Client: The target is the phosphate-specific transport system accessory protein PhoU, from Eubacteriales.

Target sequence: MTVRVSFDKALVALQHDILKTASLVEKAIYDSVQALVKQDMAAAAQVIMGDDMIDNLCLEIEDRCIKLIATQQPMARDLRIAITGIKILVSLERMGDHCVDIARATMCLSGLLPIVKTLEDIQLMANLARQMVKEGLDAYVNSDVERAREMCAKDDEVDYIFAKIFRDLLAVMTADSKAVVQSAYLLYVSRYLERIADQATNVGEAVIYLVTGERGELN

Starting minibinder sequence: MSEEAYNKVKDLSEKAYRAIEEEDEAGLLYYLIQLLKVSIKYGLTSEEIFDIAYPIMKGKLSDR

Co-folded model of the target and the binder:
Amino acid sequence: MTVRVSFDKALVALQHDILKTASLVEKAIYDSVQALVKQDMAAAAQVIMGDDMIDNLCLEIEDRCIKLIATQQPMARDLRIAITGIKILVSLERMGDHCVDIARATMCLSGLLPIVKTLEDIQLMANLARQMVKEGLDAYVNSDVERAREMCAKDDEVDYIFAKIFRDLLAVMTADSKAVVQSAYLLYVSRYLERIADQATNVGEAVIYLVTGERGELN
Amino acid sequence: MSEEAYNKVKDLSEKAYRAIEEEDEAGLLYYLIQLLKVSIKYGLTSEEIFDIAYPIMKGKLSDR
């Protein structure tokens, strides 16, 4: 068995573990927003505690990527795949941090009257963000520029929903000043979801650069 | 709307943005309450406030 075959298997294993980390992030996005909608404080606490697992996986996979690069001295294409994987791990870790922020806001909203229309729009944002994470990672594994571009374009839908939520919350607060606390925390949650979507576009852009830079960069 | 009302909404929106970025919960609540007071004082609609506040928050939140 050649060194090349062993390296290829190690690289595939690293990409698989990055996909596993992304699945944990998708779950954290879903769980944090479900905890918010249901005012489930125990579920929110589980999201906060679960972030250690995401952080630890990101560190472990990064160390393995660095070790693989240092010991195998991969060719330019394979080096860029490994480095892009590290960039993706940074984005996934930041998304996990935002899920913790959403869970903390959920705890602060305990016992306050829900703003049902805004919670429905927050669920739509979360579903879009989860889809963007999944598509970005699928694009990475498959070097699929068109999938990455399509995913990045969904950020416009996320931005549209954020603007709608902001406008709706201003209308709620001007009609009833007692809604200021709920509106402030839901604005935080909407901002954290927008940041998650922004991180997903960074994944897509890293994939696009990986593929297009390889065609233009190999001079 | 008057220049005075515009400037107050703009200033409060910038402060609310900083409060969000700094995770300053008490600050955000304070500045949102001040926006409501300005709304009442100058007879502003929520759409008039949105038209000023949202570009400030979007511009500072977006760095693509």
């Amino acid at each position: 068995m050649t060194v090349r075959v062993s390296f290829d298997k190690a690289l595939v294993a690293l990409q698989h573990d990055i996909l596993k980390t992304a699945s944990l992030v998708e779950k954290a996005i879903y769980d944090s927003v479900q905890a918010l909608v249901k005012q489930d404080m125990a579920a929110a606490a589980q999201v906060i505690m679960g972030d250690d697992m995401i952080d630890n996986l990101c560190l472990e996979i990064e160390d393995r990527c660095i070790k693989l690069i240092a010991t195998q001295q991969p060719m330019a294409r394979d080096l860029r795949i490994a480095i892009t994987g590290i960039k993706i791990l940074v984005s996934l870790e930041r998304m996990g941090d935002h899920c913790v922020d959403i869970a903390r806001a959920t705890m602060c909203l305990s016992g306050l009257l829900p703003i049902v229309k805004t919670l429905e729009d927050i669920q739509l944002m979360a579903n879009l963000a989860r889809q963007m994470v999944k598509e970005g990672l699928d694009a990475y594994v498959n070097s699929d520029v068109e999938r990455a571009r399509e995913m990045c374009a969904k950020d416009d839908e996320v931005d549209y929903i954020f603007a709608k939520i902001f406008r709706d919350l201003l209308a709620v607060m001007t009609a009833d000043s007692k809604a200021v606390v709920q509106s402030a925390y839901l604005l935080y949650v909407s901002r954290y979801l927008e940041r998650i979507a922004d991180q997903a576009t960074n994944v897509g852009e890293a994939v696009i650069y990986l593929v297009t830079g390889e065609r233009g960069e190999l001079n | 709307m008057s220049e005075e009302a515009y400037n107050k909404v703009k200033d409060l929106s910038e402060k609310a943005y900083r409060a969000i970025e700094e995770e300053d919960e008490a600050g955000l609540l304070y500045y949102l309450i001040q926006l409501l007071k300005v709304s009442i004082k100058y007879g502003l609609t929520s759409e008039e406030i949105f038209d000023i506040a949202y570009p400030i928050m979007k511009g500072k939140l977006s760095d693509r």

Consultant: All structures and outcomes here are computed predictions, not laboratory measurements.

Client: What happens with tyrosine in place of the binder's Asp24, in a loop, and valine in place of Leu32, in helix 2?

Consultant: Computed binding goes down, so the starting design remains the parent. Asp24 makes a backbone hydrogen bond to the target's Tyr188, whereas the tyrosine finds no lasting partner. The shorter valine keeps Leu32's contact with target Met173 but loses Ala184. Nearby contacts also shift, and either mutation could be responsible.

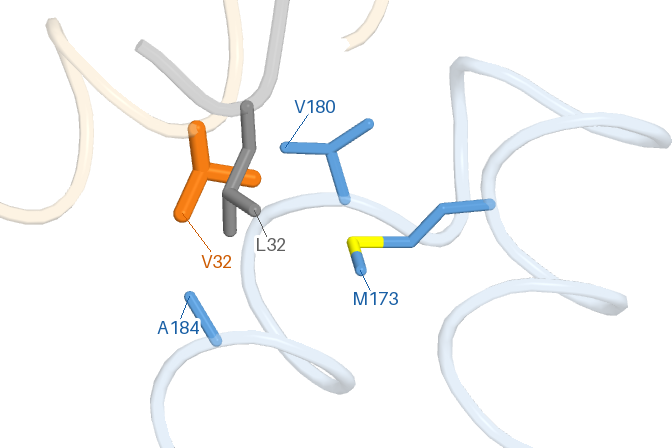
Valine in place of Leu32 near target Met173, Val180 and Ala184, with the old side chain gray, the new one orange and target residues blue. Each close-up shows one of several predicted models, with close polar atoms joined by dashes; the text follows the consensus of the predictions, so the two can differ.

Client: What about alanine in place of Ser39, in helix 2, with phenylalanine in place of Lys60, in helix 3?

Consultant: This variant outperforms the parent in silico and replaces it. Ser39 only grazes the target's Thr174, and the alanine has no persistent contact. Neither lysine nor phenylalanine at 60 engages the target steadily, so the contacts do not explain the gain.

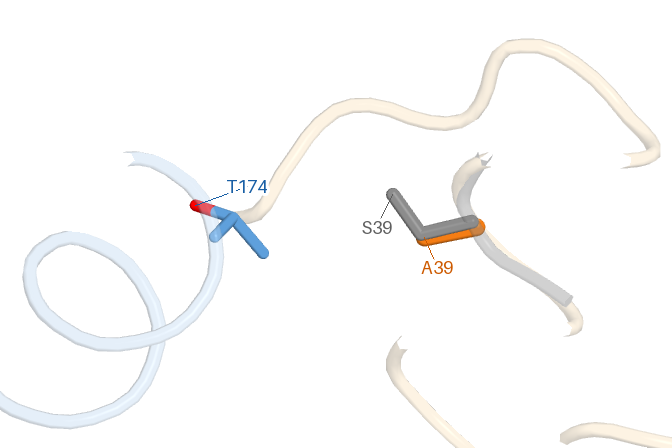
Alanine in place of Ser39, near target Thr174.

Client: And glutamine in place of Glu14, in helix 1, with isoleucine in place of Leu61, in helix 3?

Consultant: The pair is predicted to be harmless but no better, and is not kept. Position 14 has no stable target contact either way. Leu61 rests against the target's Phe162 and Glu194, while isoleucine retains only Glu194, suggesting some tolerance for another aliphatic side chain of the same size.

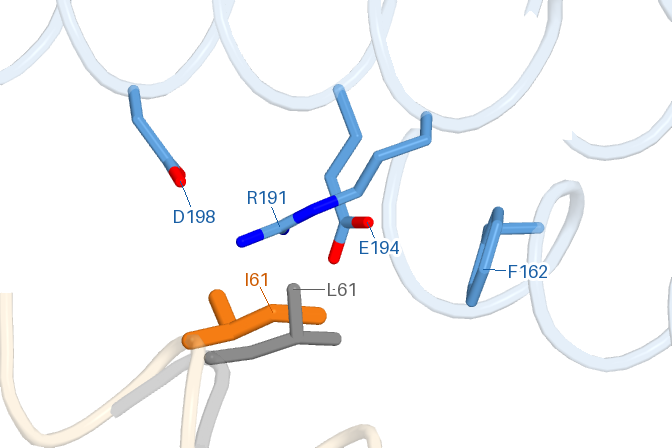
Isoleucine in place of Leu61, near target Phe162, Arg191, Glu194 and Asp198.

Client: How does the binder fare with glutamine in place of Leu32 and arginine in place of Leu61?

Consultant: It is far inferior by the score, and the parent stays. The variant cannot be placed reliably on the target, so its contacts are unknown. In the parent, Leu32 meets target Met173 and Ala184, and Leu61 meets Phe162 and Glu194. Polar replacements probably suit these largely nonpolar contacts poorly, though their effects cannot be separated.

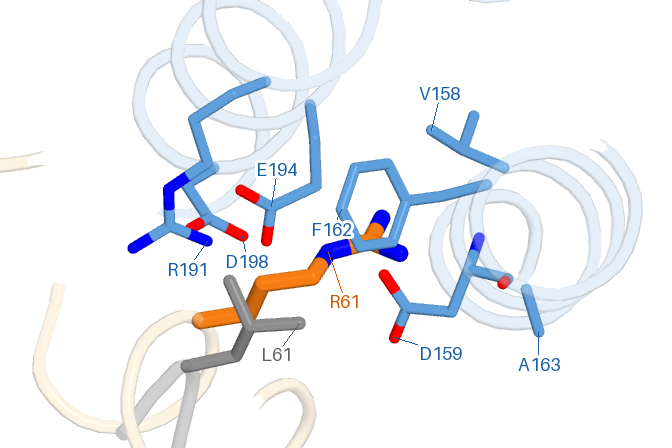
Arginine in place of Leu61, overlaid on the parent's pose near target Phe162, Arg191 and Glu194.

Client: Suppose we have arginine in place of Leu29, in helix 2, and aspartate in place of Phe50, in helix 3?

Consultant: That is expected to reduce affinity greatly, and both mutations are dropped. No dependable binding arrangement emerges. Leu29 normally covers the target's Val180 and Val181, while Phe50 lies against its Ala163, Phe166, Arg167 and Leu170. Burying charges in either patch would likely be costly, because they must give up their surrounding water.

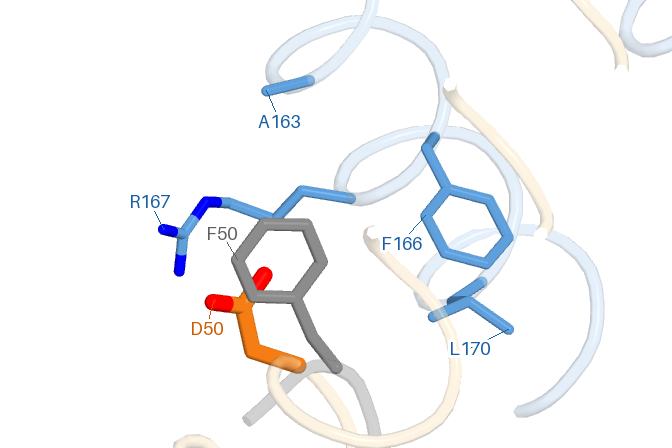
Aspartate in place of Phe50, overlaid on the parent's pose near target Ala163, Phe166, Arg167 and Leu170.

Client: What comes of leucine in place of Tyr17, in helix 1, and alanine in place of Arg64, at the C-terminus?

Consultant: Computed binding goes up, and this becomes the parent. Position 17 trades a hydrogen bond to the target's Arg191 for nonpolar contact with its Phe166. The alanine gives up only Arg64's faint contacts with target Arg195 and Asp198. Covering the aromatic ring may supply the gain, but neither mutation is tested alone.

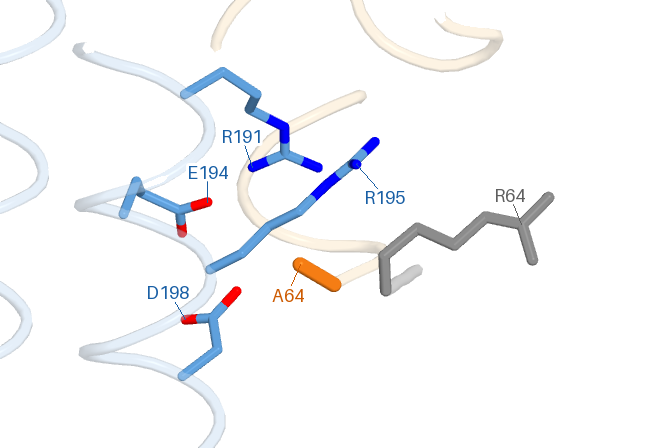
Alanine in place of Arg64, near target Arg191, Glu194, Arg195 and Asp198.

Client: And tyrosine in place of Lys10, in helix 1, with arginine back in place of Ala64?

Consultant: The combination is predicted to be helpful and is carried forward. Position 10 has no lasting target contact before or after. Unlike alanine, the arginine brushes the target's Asp198 and Asn219. Its positive charge may suit that acidic neighborhood, but such light contacts explain little, and the previous variant improved while losing it.

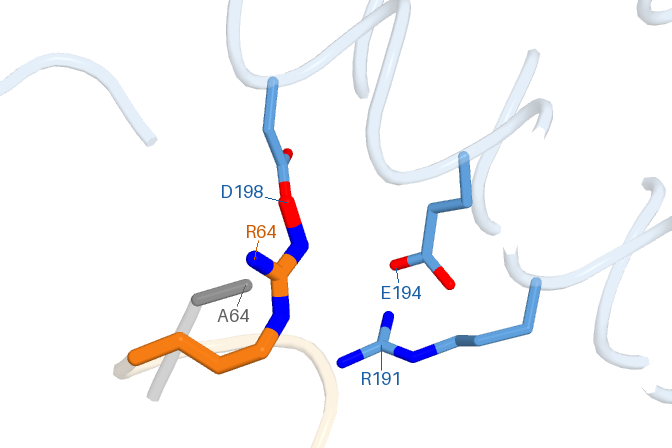
Arginine in place of Ala64, near target Arg191, Glu194 and Asp198.

Client: What about leucine in place of Lys8 and phenylalanine in place of Leu17, both in helix 1?

Consultant: These are expected to enhance affinity, and the variant becomes the parent. Position 8 stays out of the interface. Phe17 reaches both Phe162 and Phe166 on the target, where leucine reaches only Phe166, so the larger ring plausibly fits this aromatic patch better. Other contacts shift too, including a new hydrogen bond from binder Arg64 to target Asn202, which leaves the credit uncertain.

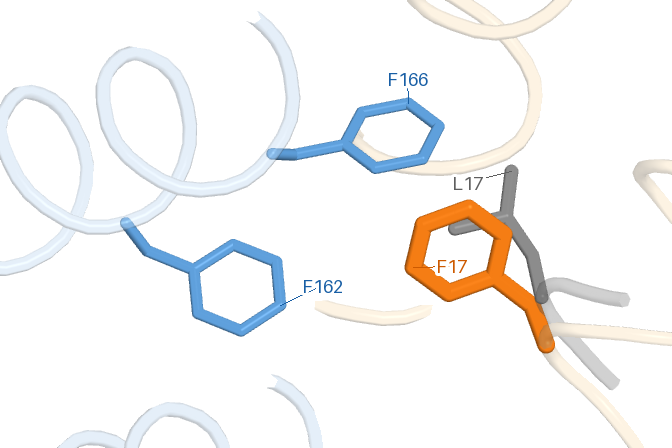
Phenylalanine in place of Leu17, near target Phe162 and Phe166.

Client: In helix 3, what do methionine in place of Ile49 and tyrosine in place of Phe60 do?

Consultant: Computed binding is about level, so the parent is retained. Ile49 sits against the target's Leu170, whereas methionine only skims Leu170 and Thr174. Position 60 goes from a glancing contact with target Arg191 in this parent to a backbone hydrogen bond with it. The changes may offset each other, or both may matter little.

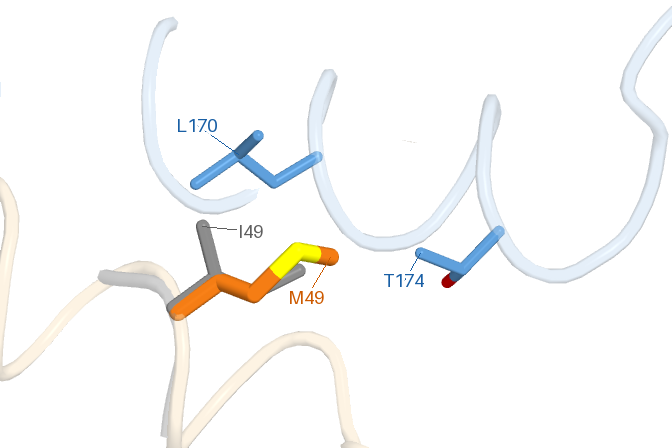
Methionine in place of Ile49, near target Leu170 and Thr174.

Client: How about aspartate in place of Glu23, in the loop after helix 1, and lysine in place of Ser62, in helix 3?

Consultant: They are predicted to be harmless, without a gain, and are not adopted. Aspartate preserves Glu23's salt bridge to the target's Arg195, adds a hydrogen bond to Tyr192 and avoids the like charge of Asp101. That looks favorable, although binder Arg64 loses its packing against target Asp198. Neither residue at 62 has a steady partner.

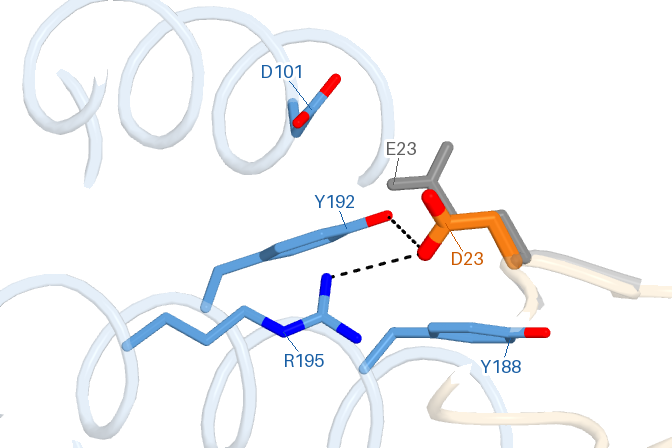
Aspartate in place of Glu23, near target Asp101, Tyr188, Tyr192 and Arg195.

Client: What follows from isoleucine in place of both Phe50 and Ala53, in helix 3?

Consultant: The variant underperforms severely in silico and is discarded, with no trustworthy placement on the target. In the parent, Phe50 spans target Phe166, Arg167 and Leu170, and Ala53 also meets Phe166. Hydrophobicity alone seems insufficient: branched isoleucine may fail to replace the flat ring, crowd the alanine's space, or both.

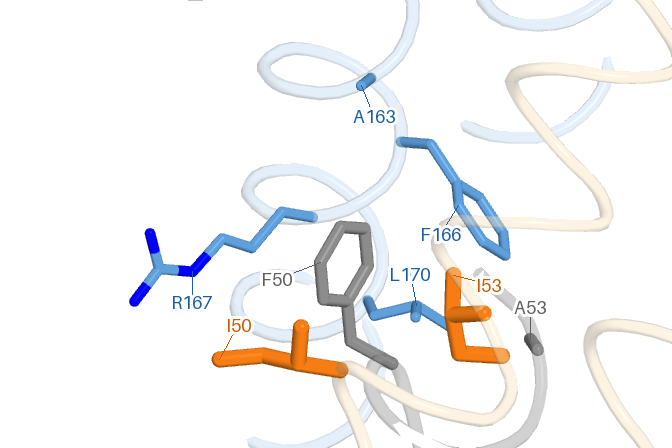
Isoleucine in place of Phe50 and Ala53, overlaid on the parent's pose near target Ala163, Phe166, Arg167 and Leu170.

Client: And methionine in place of Leu28, in helix 2, with phenylalanine in place of Ser46, in helix 3?

Consultant: This pair is predicted to be very harmful, and the parent stands. Methionine adds target Leu187 to Leu28's partners, Ala184 and Tyr188. Phenylalanine adds target Arg167 to Ser46's partners, Leu170, Ala171 and Thr174. Yet contacts vanish elsewhere, including binder Ala19's backbone hydrogen bond to Tyr188 and binder Leu36's contact with target Ser177. The extra bulk may disturb how the helices settle.

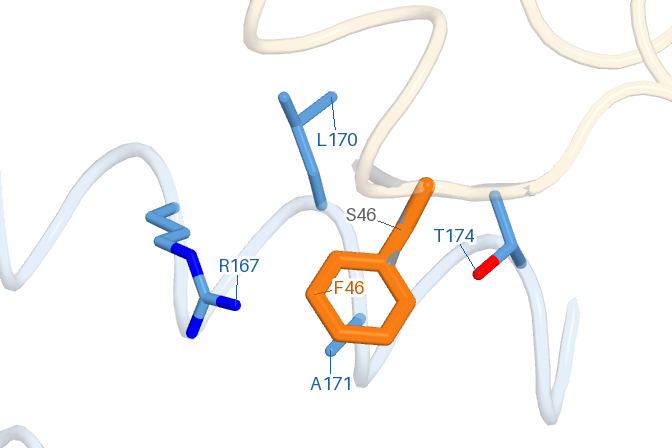
Phenylalanine in place of Ser46, near target Arg167, Leu170, Ala171 and Thr174.

Client: What about aspartate in place of Glu21, in helix 1, and glycine in place of Glu23?

Consultant: The variant is comparable by the score and is not kept. Asp21 retains the salt bridges to the target's Arg191 and Arg195 and the backbone hydrogen bond to Arg195, so a shorter acid appears adequate. Glycine loses both Glu23's attraction to Arg195 and its likely repulsion from target Asp101, which may roughly cancel.

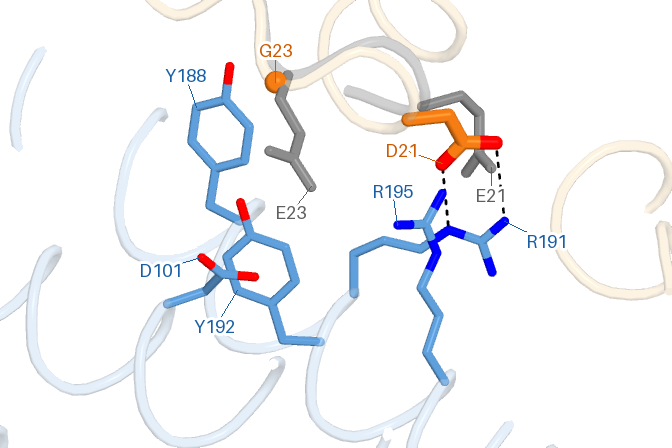
Aspartate in place of Glu21 and glycine in place of Glu23, near target Asp101, Tyr188, Arg191 and Arg195.

Client: What is the effect of tyrosine in place of Ala19, in helix 1, and aspartate in place of Leu61?

Consultant: Computed binding goes down sharply, so neither is retained. Position 19 loses its backbone hydrogen bond to the target's Tyr188. In this parent, Leu61 nestles among target Asp159, Phe162, Arg191 and Glu194. Aspartate forms a salt bridge with Arg191 but lies close to the acidic Glu194 and Asp198, so repulsion and lost packing may outweigh it. Binder Phe17 also loses Phe162.

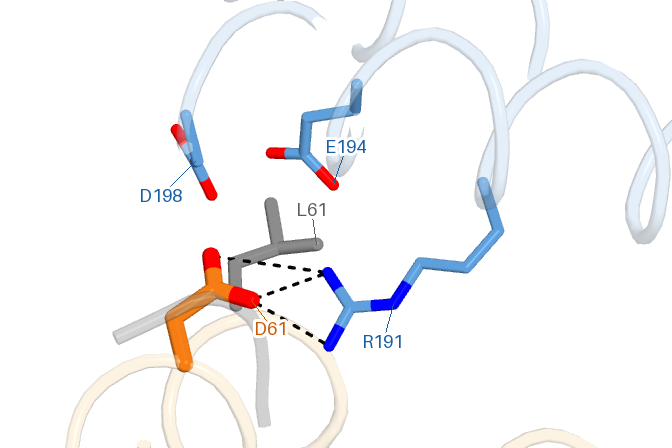
Aspartate in place of Leu61 near target Arg191, Glu194 and Asp198, with the parent overlaid on the variant's pose.

Client: And aspartate in place of Leu28 with alanine in place of Leu61?

Consultant: They are expected to reduce affinity substantially, leaving the parent unchanged. Asp28 hydrogen-bonds to the target's Tyr188 but gives up leucine's nonpolar contact with that ring and Ala184. Ala61 makes only marginal contact with target Arg191, Glu194, Arg195 and Asp198. Lost hydrophobic coverage at either site is a plausible cause, and binder helix 1 sheds contacts as well.

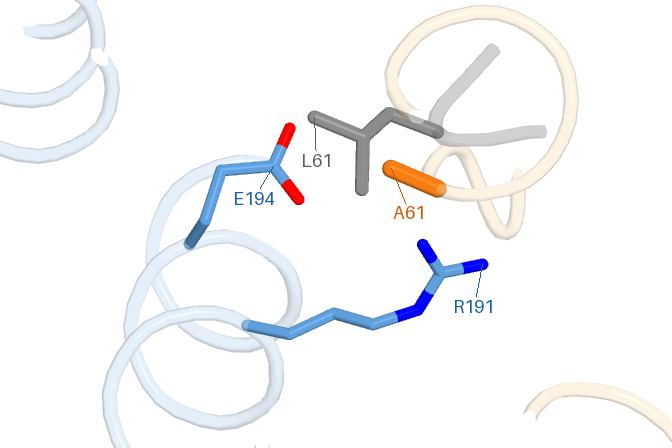
Alanine in place of Leu61 near target Arg191 and Glu194, with the parent overlaid on the variant's pose.

Client: How about tyrosine in place of Ile20, in helix 1, and alanine in place of Arg64?

Consultant: This variant is far inferior by the score and is set aside. Tyrosine keeps Ile20's contacts with target Tyr188 and Arg191, and also meets Leu187 and hydrogen-bonds to its backbone. Alanine erases what Arg64 makes in this parent: a salt bridge to target Glu205 and hydrogen bonds to Thr201, Asn202, Asn219 and the backbone of Asp198. The same mutation appeared earlier in an improved variant, when that network was absent. It may cost more now, or the bulky tyrosine may displace helix 1, which loses contacts at positions 17, 19 and 21.

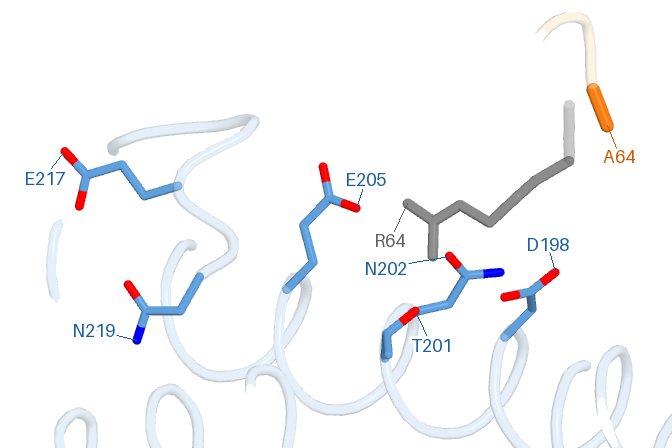
Alanine in place of Arg64, near target Asp198, Thr201, Asn202, Glu205 and Asn219.

Client: Which design comes out best overall?

Consultant: The parent carrying Leu8, Tyr10, Phe17, Ala39 and Phe60, with Arg64 restored. It far outperforms the starting design in silico, and its interface is confidently predicted.

Its sequence: MSEEAYNLVYDLSEKAFRAIEEEDEAGLLYYLIQLLKVAIKYGLTSEEIFDIAYPIMKGFLSDR

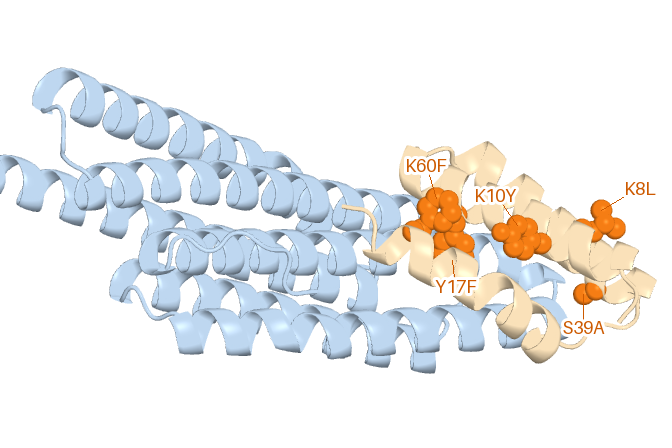
The final complex, with the target pale blue, the binder pale orange and side chains that differ from the start as orange spheres.

Client: So what does this target want from a binder?

Consultant: The predictions favor a closely fitted hydrophobic face with charged edges, though paired mutations leave individual roles inferred. They favor aromatic rings at binder positions 17 and 50, with a small Ala53, over the target's Phe162, Phe166 and Leu170 patch. Binder Ile20 and leucines 28, 29, 32 and 36 cover the target from Met173 to Arg191, and position 61 suits leucine or isoleucine. At the edges, they favor an acid at 21 facing target Arg191 and Arg195, and arginine at 64 near target Asp198 and Glu205.

They disfavor polar or smaller replacements for the interface leucines, and extra bulk at binder positions 19, 20, 24, 46 and 53, especially when new local contacts come at the expense of backbone hydrogen bonds to the target's Tyr188.